Substitutions in a minibinder against a DUF4864 protein

The binder covered a helical stretch of its target, the adjoining loops and a patch of strands, a surface mixing hydrophobic and polar side chains. The target was a DUF4864 domain-containing protein from Alphaproteobacteria, and the 73-residue minibinder met it mainly through helices 2 and 3. All structures and outcomes here were computed, not measured.

Target sequence: MLHMRGSLQSFAGALFAAAFLLMQGPARAQDPTLAETRAIEALISSQIDAFRSDDSTRAYSFASPVLQRQFVNPETFMSMVKGGYQPVYRPKSVAFGRLREVKGNLVQEVFVVGPDGKDWTALYAVEQQPDGSWRISGCKLLDEPRVSA

Starting binder, the first baseline: MTEEELRLEALKEAARILGRLIEKYGPDSPEVGMFAAAAAEVLEDPDIPAEDLIEALRSIEEFIEKNGWEFEE

In trial 1, predicted affinity after E41->R was about unchanged, so the baseline stayed. On binder helix 2, the glutamate had rested against target E75, T76 and S79. The pose shifted, and arginine met target S79, K82 and G83, with its positive charge near that of K82.

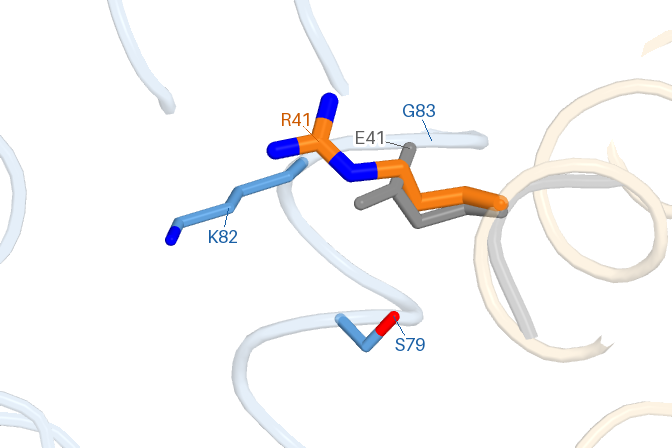
E41->R near target S79, K82 and G83, with the old side chain gray, the new orange and target residues blue. The close-ups each come from a single predicted structure, whose polar contacts are dashed; the text goes by what most predictions agree on, which may be fewer bonds.

Following E41->I/D45->W in trial 2, predicted binding was greatly reduced. Binder loop residue D45 had hydrogen-bonded to target N73. The variant could not be placed reliably, so a mismatch between two hydrophobic side chains and this polar patch was only an inference.

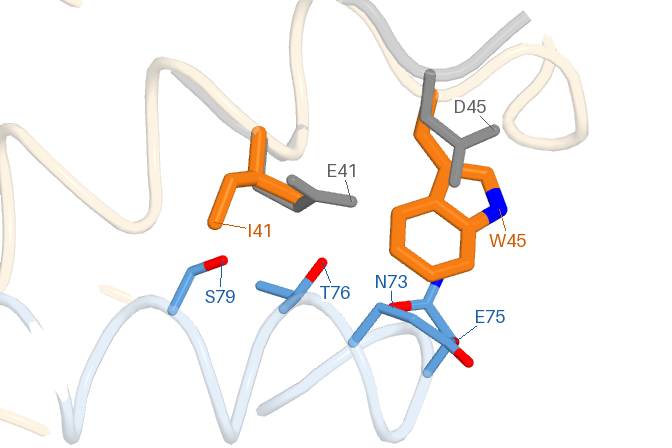
E41->I/D45->W overlaid on the earlier pose, with target N73, E75, T76 and S79.

As for A38->I/F63->S in trial 3, the binder was predicted to bind far worse. Both original residues had touched target M80, and F63, on binder helix 3, also met target L67, Q70 and F71. No dependable pose emerged. Losing the ring, crowding position 38, or both could have been responsible.

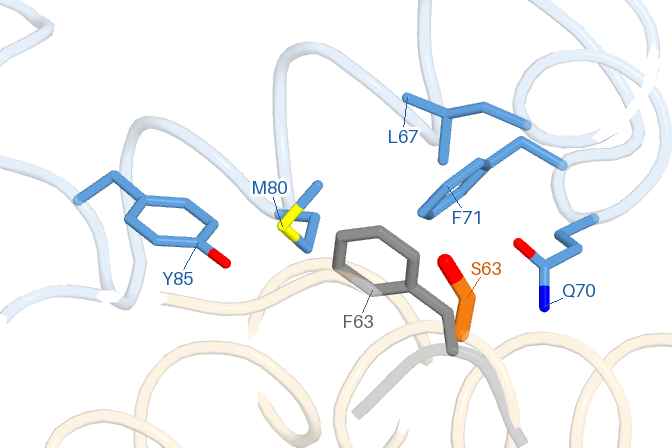
F63->S overlaid on the earlier pose, with target L67, Q70, F71 and M80.

Trial 4, E41->L/F63->Y, was computed to be strongly unfavorable. It put a hydrophobic side chain by the polar patch and added a hydroxyl to the binder's central ring. The binding mode was too uncertain for contacts to explain the loss.

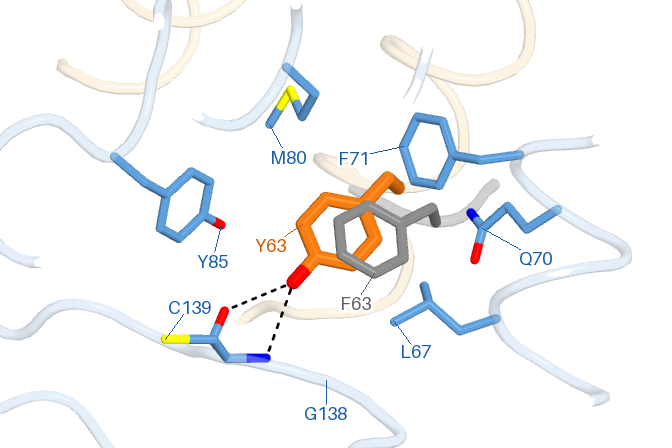
F63->Y with target L67, Q70, F71, M80 and Y85.

Modelled binding under E41->Y/F63->Y in trial 5 was roughly preserved, and the baseline stood. In a shifted pose, binder Y41 met target S79, K82 and G83, while Y63 kept target F71 and M80 and hydrogen-bonded to Y85. Tyrosine at 63 was therefore tolerable, depending on what occupied position 41.

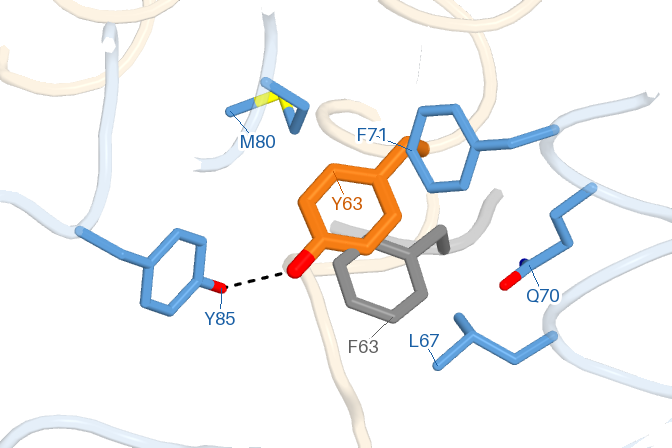
F63->Y among target F71, M80 and Y85.

Taken on its own, M34->G in trial 6 was predicted to favor binding greatly, and it entered the baseline. The helix 2 methionine had lain against target M80, G84 and Y85, whereas glycine only grazed that area. The binder resettled, bringing its P30 onto target Y85 and L141 and its I64 onto M80. The methionine had probably obstructed a closer fit.

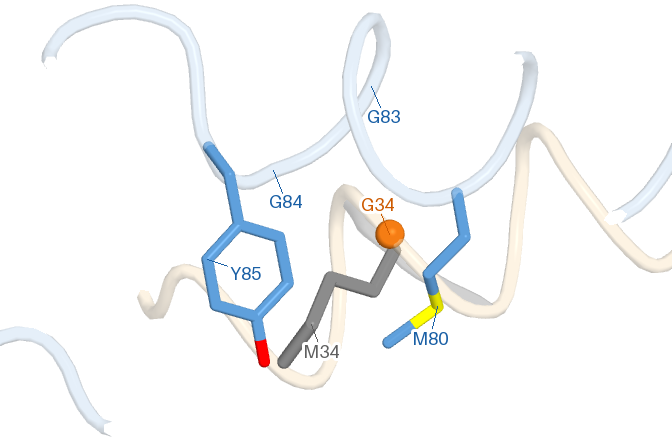
M34->G opposite target M80, G83, G84 and Y85.

In trial 7, predicted affinity after E62->G/N67->L improved, and both helix 3 substitutions were kept. Binder position 62 hardly reached target Q70 before or after. Position 67 traded a hydrogen bond to Q70 for packing against target G138 and C139, and binder F63 also gained G138. Covering this strand plausibly helped, though neither substitution was tested alone.

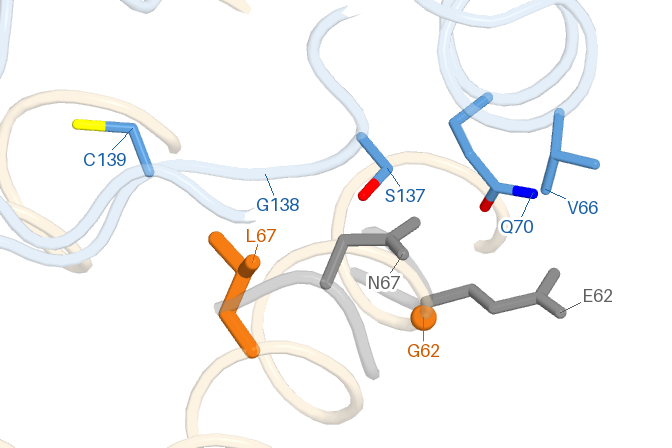
E62->G/N67->L with target Q70, G138 and C139.

Following G68->E/F71->W in trial 8, computed binding was essentially unaltered, and neither was adopted. Binder position 68 made no lasting contact either way. Binder F71 had covered target strand residues V107, L123, A125 and K140, and tryptophan, although larger, retained only V107 and L123.

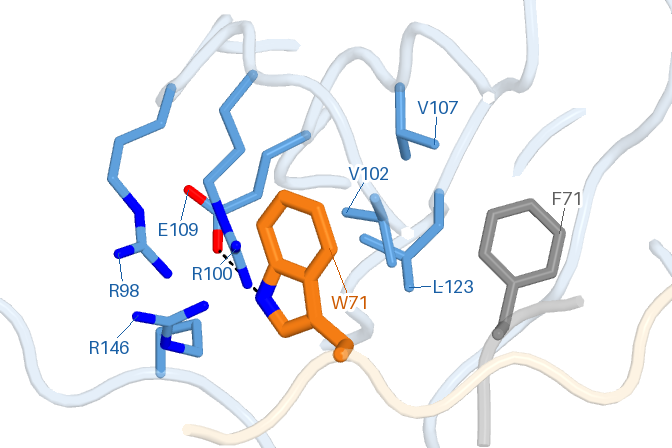
Binder F71->W near target V102, V107 and L123.

As for F71->Y/E73->A in trial 9, the modelled binder ended up binding worse. Tyrosine kept the ring's contacts and hydrogen-bonded to the target backbone at L123 and A125. However, alanine lost the glutamate's contact with target K103, and binder E41, V42 and D45 lost contacts with target T76 or N73. Those losses may have outweighed the new bonds.

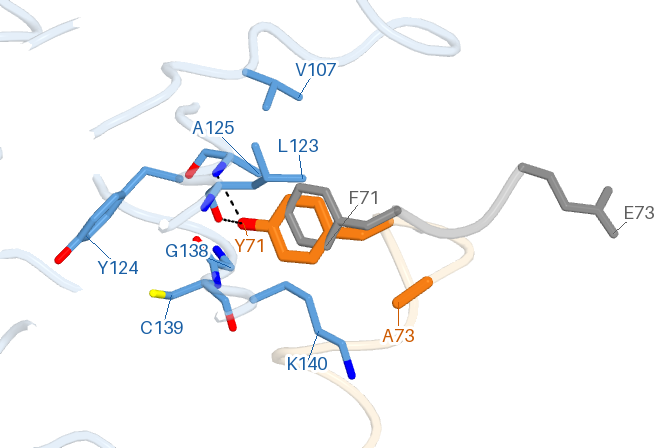
F71->Y/E73->A with target V107, L123, A125 and K140.

Trial 10, G34->Q/F71->Q, was strongly unfavorable in the prediction. Binder Q34 hydrogen-bonded to the backbone of target L141, but the pose moved and binder P30 left target Y85 and L141. Binder Q71 merely brushed target K140. Restored bulk at 34 and the missing ring were both plausible causes.

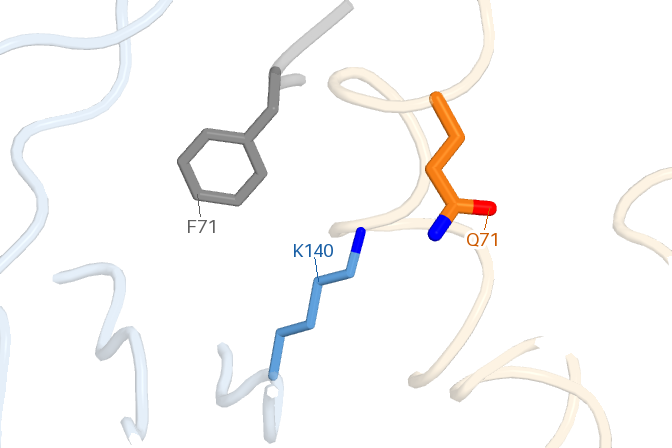
Binder F71->Q beside target K140.

Predicted binding under D45->Q/F71->Y in trial 11 was impaired. Glutamine kept the hydrogen bond to target N73 and added T76, but tyrosine now rested on target L123 and L142, giving up V107, A125 and K140. Both pairs containing F71->Y had fared worse, suggesting that the hydroxyl suited this largely nonpolar patch poorly.

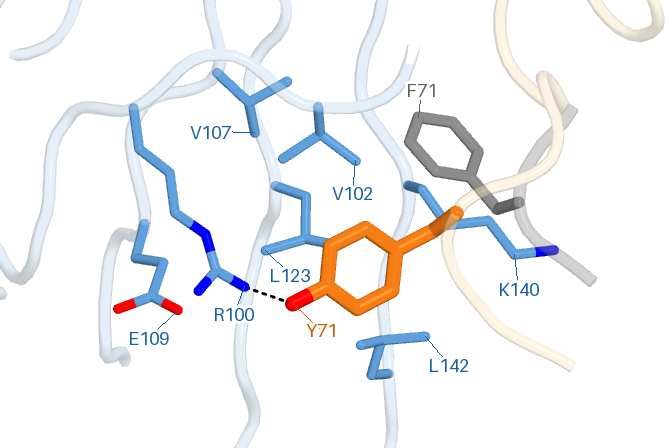
Binder F71->Y with target V107, L123, K140 and L142.

Taken together, G34->I/I60->Y in trial 12 appeared to disfavor modelled binding severely, leaving no trustworthy pose. Binder G34 had skimmed target M80, G83 and G84, and I60 had leaned on target F71. Both side chains grew, so crowding at either site was a reasonable guess.

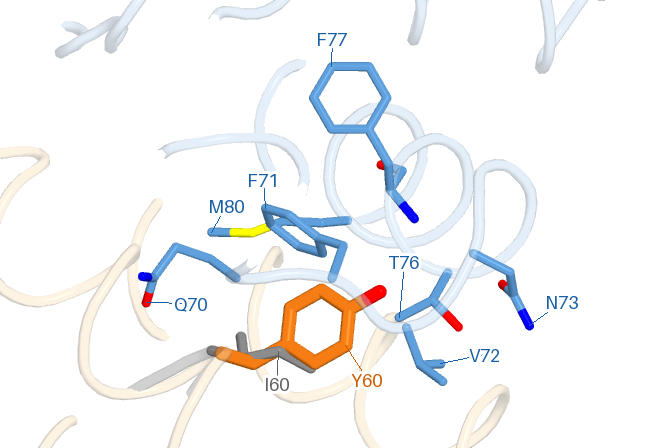
I60->Y overlaid on the earlier pose, with target F71, V72, T76 and M80.

In trial 13, computed affinity after E41->D/I64->V was reduced. Aspartate hydrogen-bonded to target T76 and kept S79 but no longer reached E75, while valine still touched target M80. Binder V42 lost target T76, and F63 lost G138. The two shorter side chains may have loosened the fit.

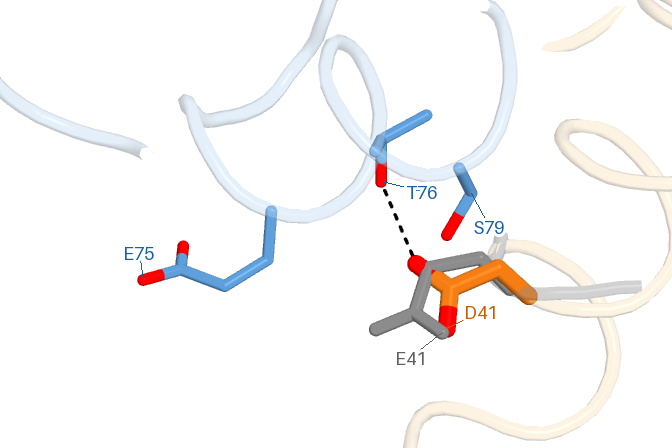
E41->D against target E75, T76 and S79.

Following E41->R/E70->L in trial 14, predicted binding was enhanced, and the pair joined the baseline. Arginine stayed on target E75, T76 and S79, replacing a like charge near E75 with an opposite one. Leucine kept target N105 and added hydrophobic V102, while binder W69 gained packing and a backbone hydrogen bond with target K103. Arginine alone had been neutral, but in a different pose, so the credit could not be divided.

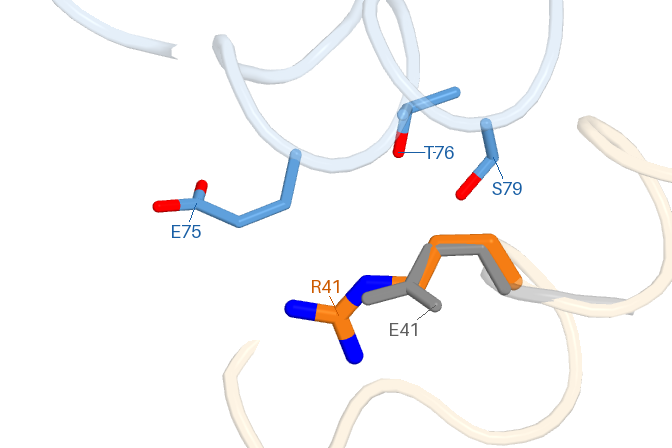
E41->R against target E75, T76 and S79.

As for K66->F in trial 15, the binder was expected to bind about as well as before, and lysine stayed. It had only skirted target F16, V66 and Q70, and phenylalanine scarcely reached target N105. This helix 3 position seemed too peripheral to bury a ring.

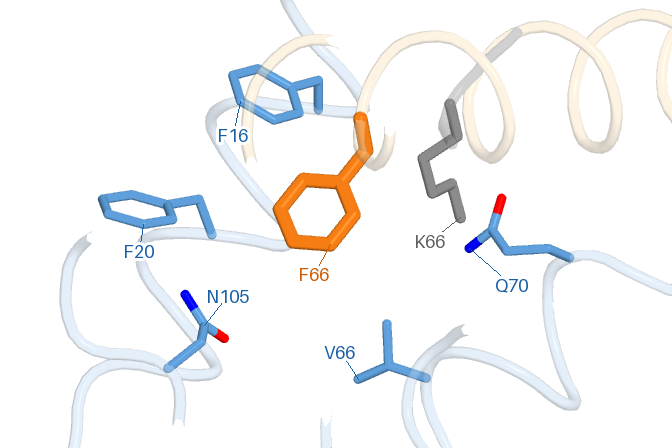
K66->F with target F16, V66, Q70 and N105.

Trial 16, W69->R/L70->H, had little predicted effect and was not carried forward. Arginine exchanged tryptophan's contacts with target F20 and K103 for a salt bridge to E127 and a hydrogen bond to the S137 backbone. Histidine left target V102 and hydrogen-bonded to N105. The shifted pose cost contacts with target Q70, V72 and N73, perhaps cancelling the gains.

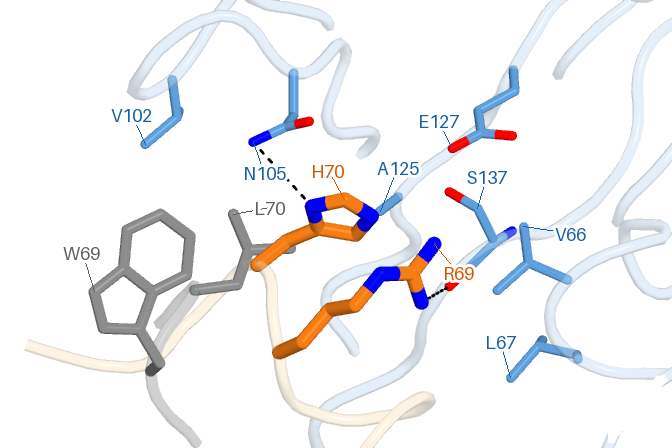
W69->R/L70->H with target V102, N105, E127 and S137.

Modelled binding under G34->V/W69->Y in trial 17 was severely impaired. Valine pressed on target Y85, and in the altered pose binder P30 lost that contact. Tyrosine barely reached target K103, without the earlier hydrogen bond. The result again fitted a lack of room at binder position 34, although the loss of tryptophan could also have mattered.

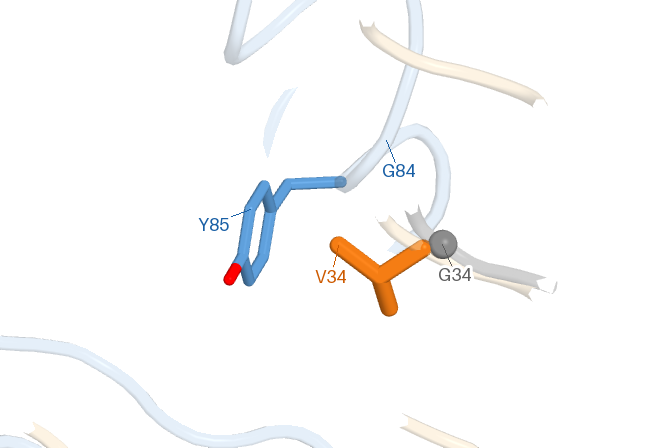
G34->V beside target G84 and Y85.

The best design was that of trial 14, carrying M34->G/E41->R/E62->G/N67->L/E70->L. It had a confidently modelled interface and was predicted to bind far better than the start.

Final binder: MTEEELRLEALKEAARILGRLIEKYGPDSPEVGGFAAAAARVLEDPDIPAEDLIEALRSIEGFIEKLGWLFEE

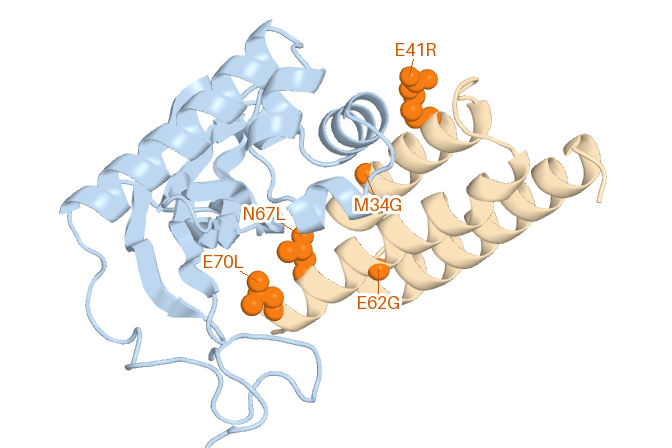
The final complex, with the target pale blue, the binder pale orange and the changed side chains as orange spheres.

The predictions favored a binder with a hydrophobic face on helix 3. At its center, F63 lay against target L67, Q70, F71, M80 and G138, supported by binder I60, I64 and L67. Farther along, the favored design placed tryptophan at 69 against target F20 and K103, leucine at 70 against V102 and N105, and phenylalanine at 71 against V107, L123 and K140.

On helix 2, the clearest preference was glycine at 34, with binder P30 reaching target Y85 and L141, A38 resting on M80, and E31 forming a salt bridge with K140. The target's polar patch accepted a long charged side chain at binder position 41 and an aspartate at 45. The predictions argued against bulk at 34 or 60, aliphatic or shortened side chains at 41, removal of the rings at 63 or 71, and tyrosine at 71, although most of these warnings rested on paired substitutions.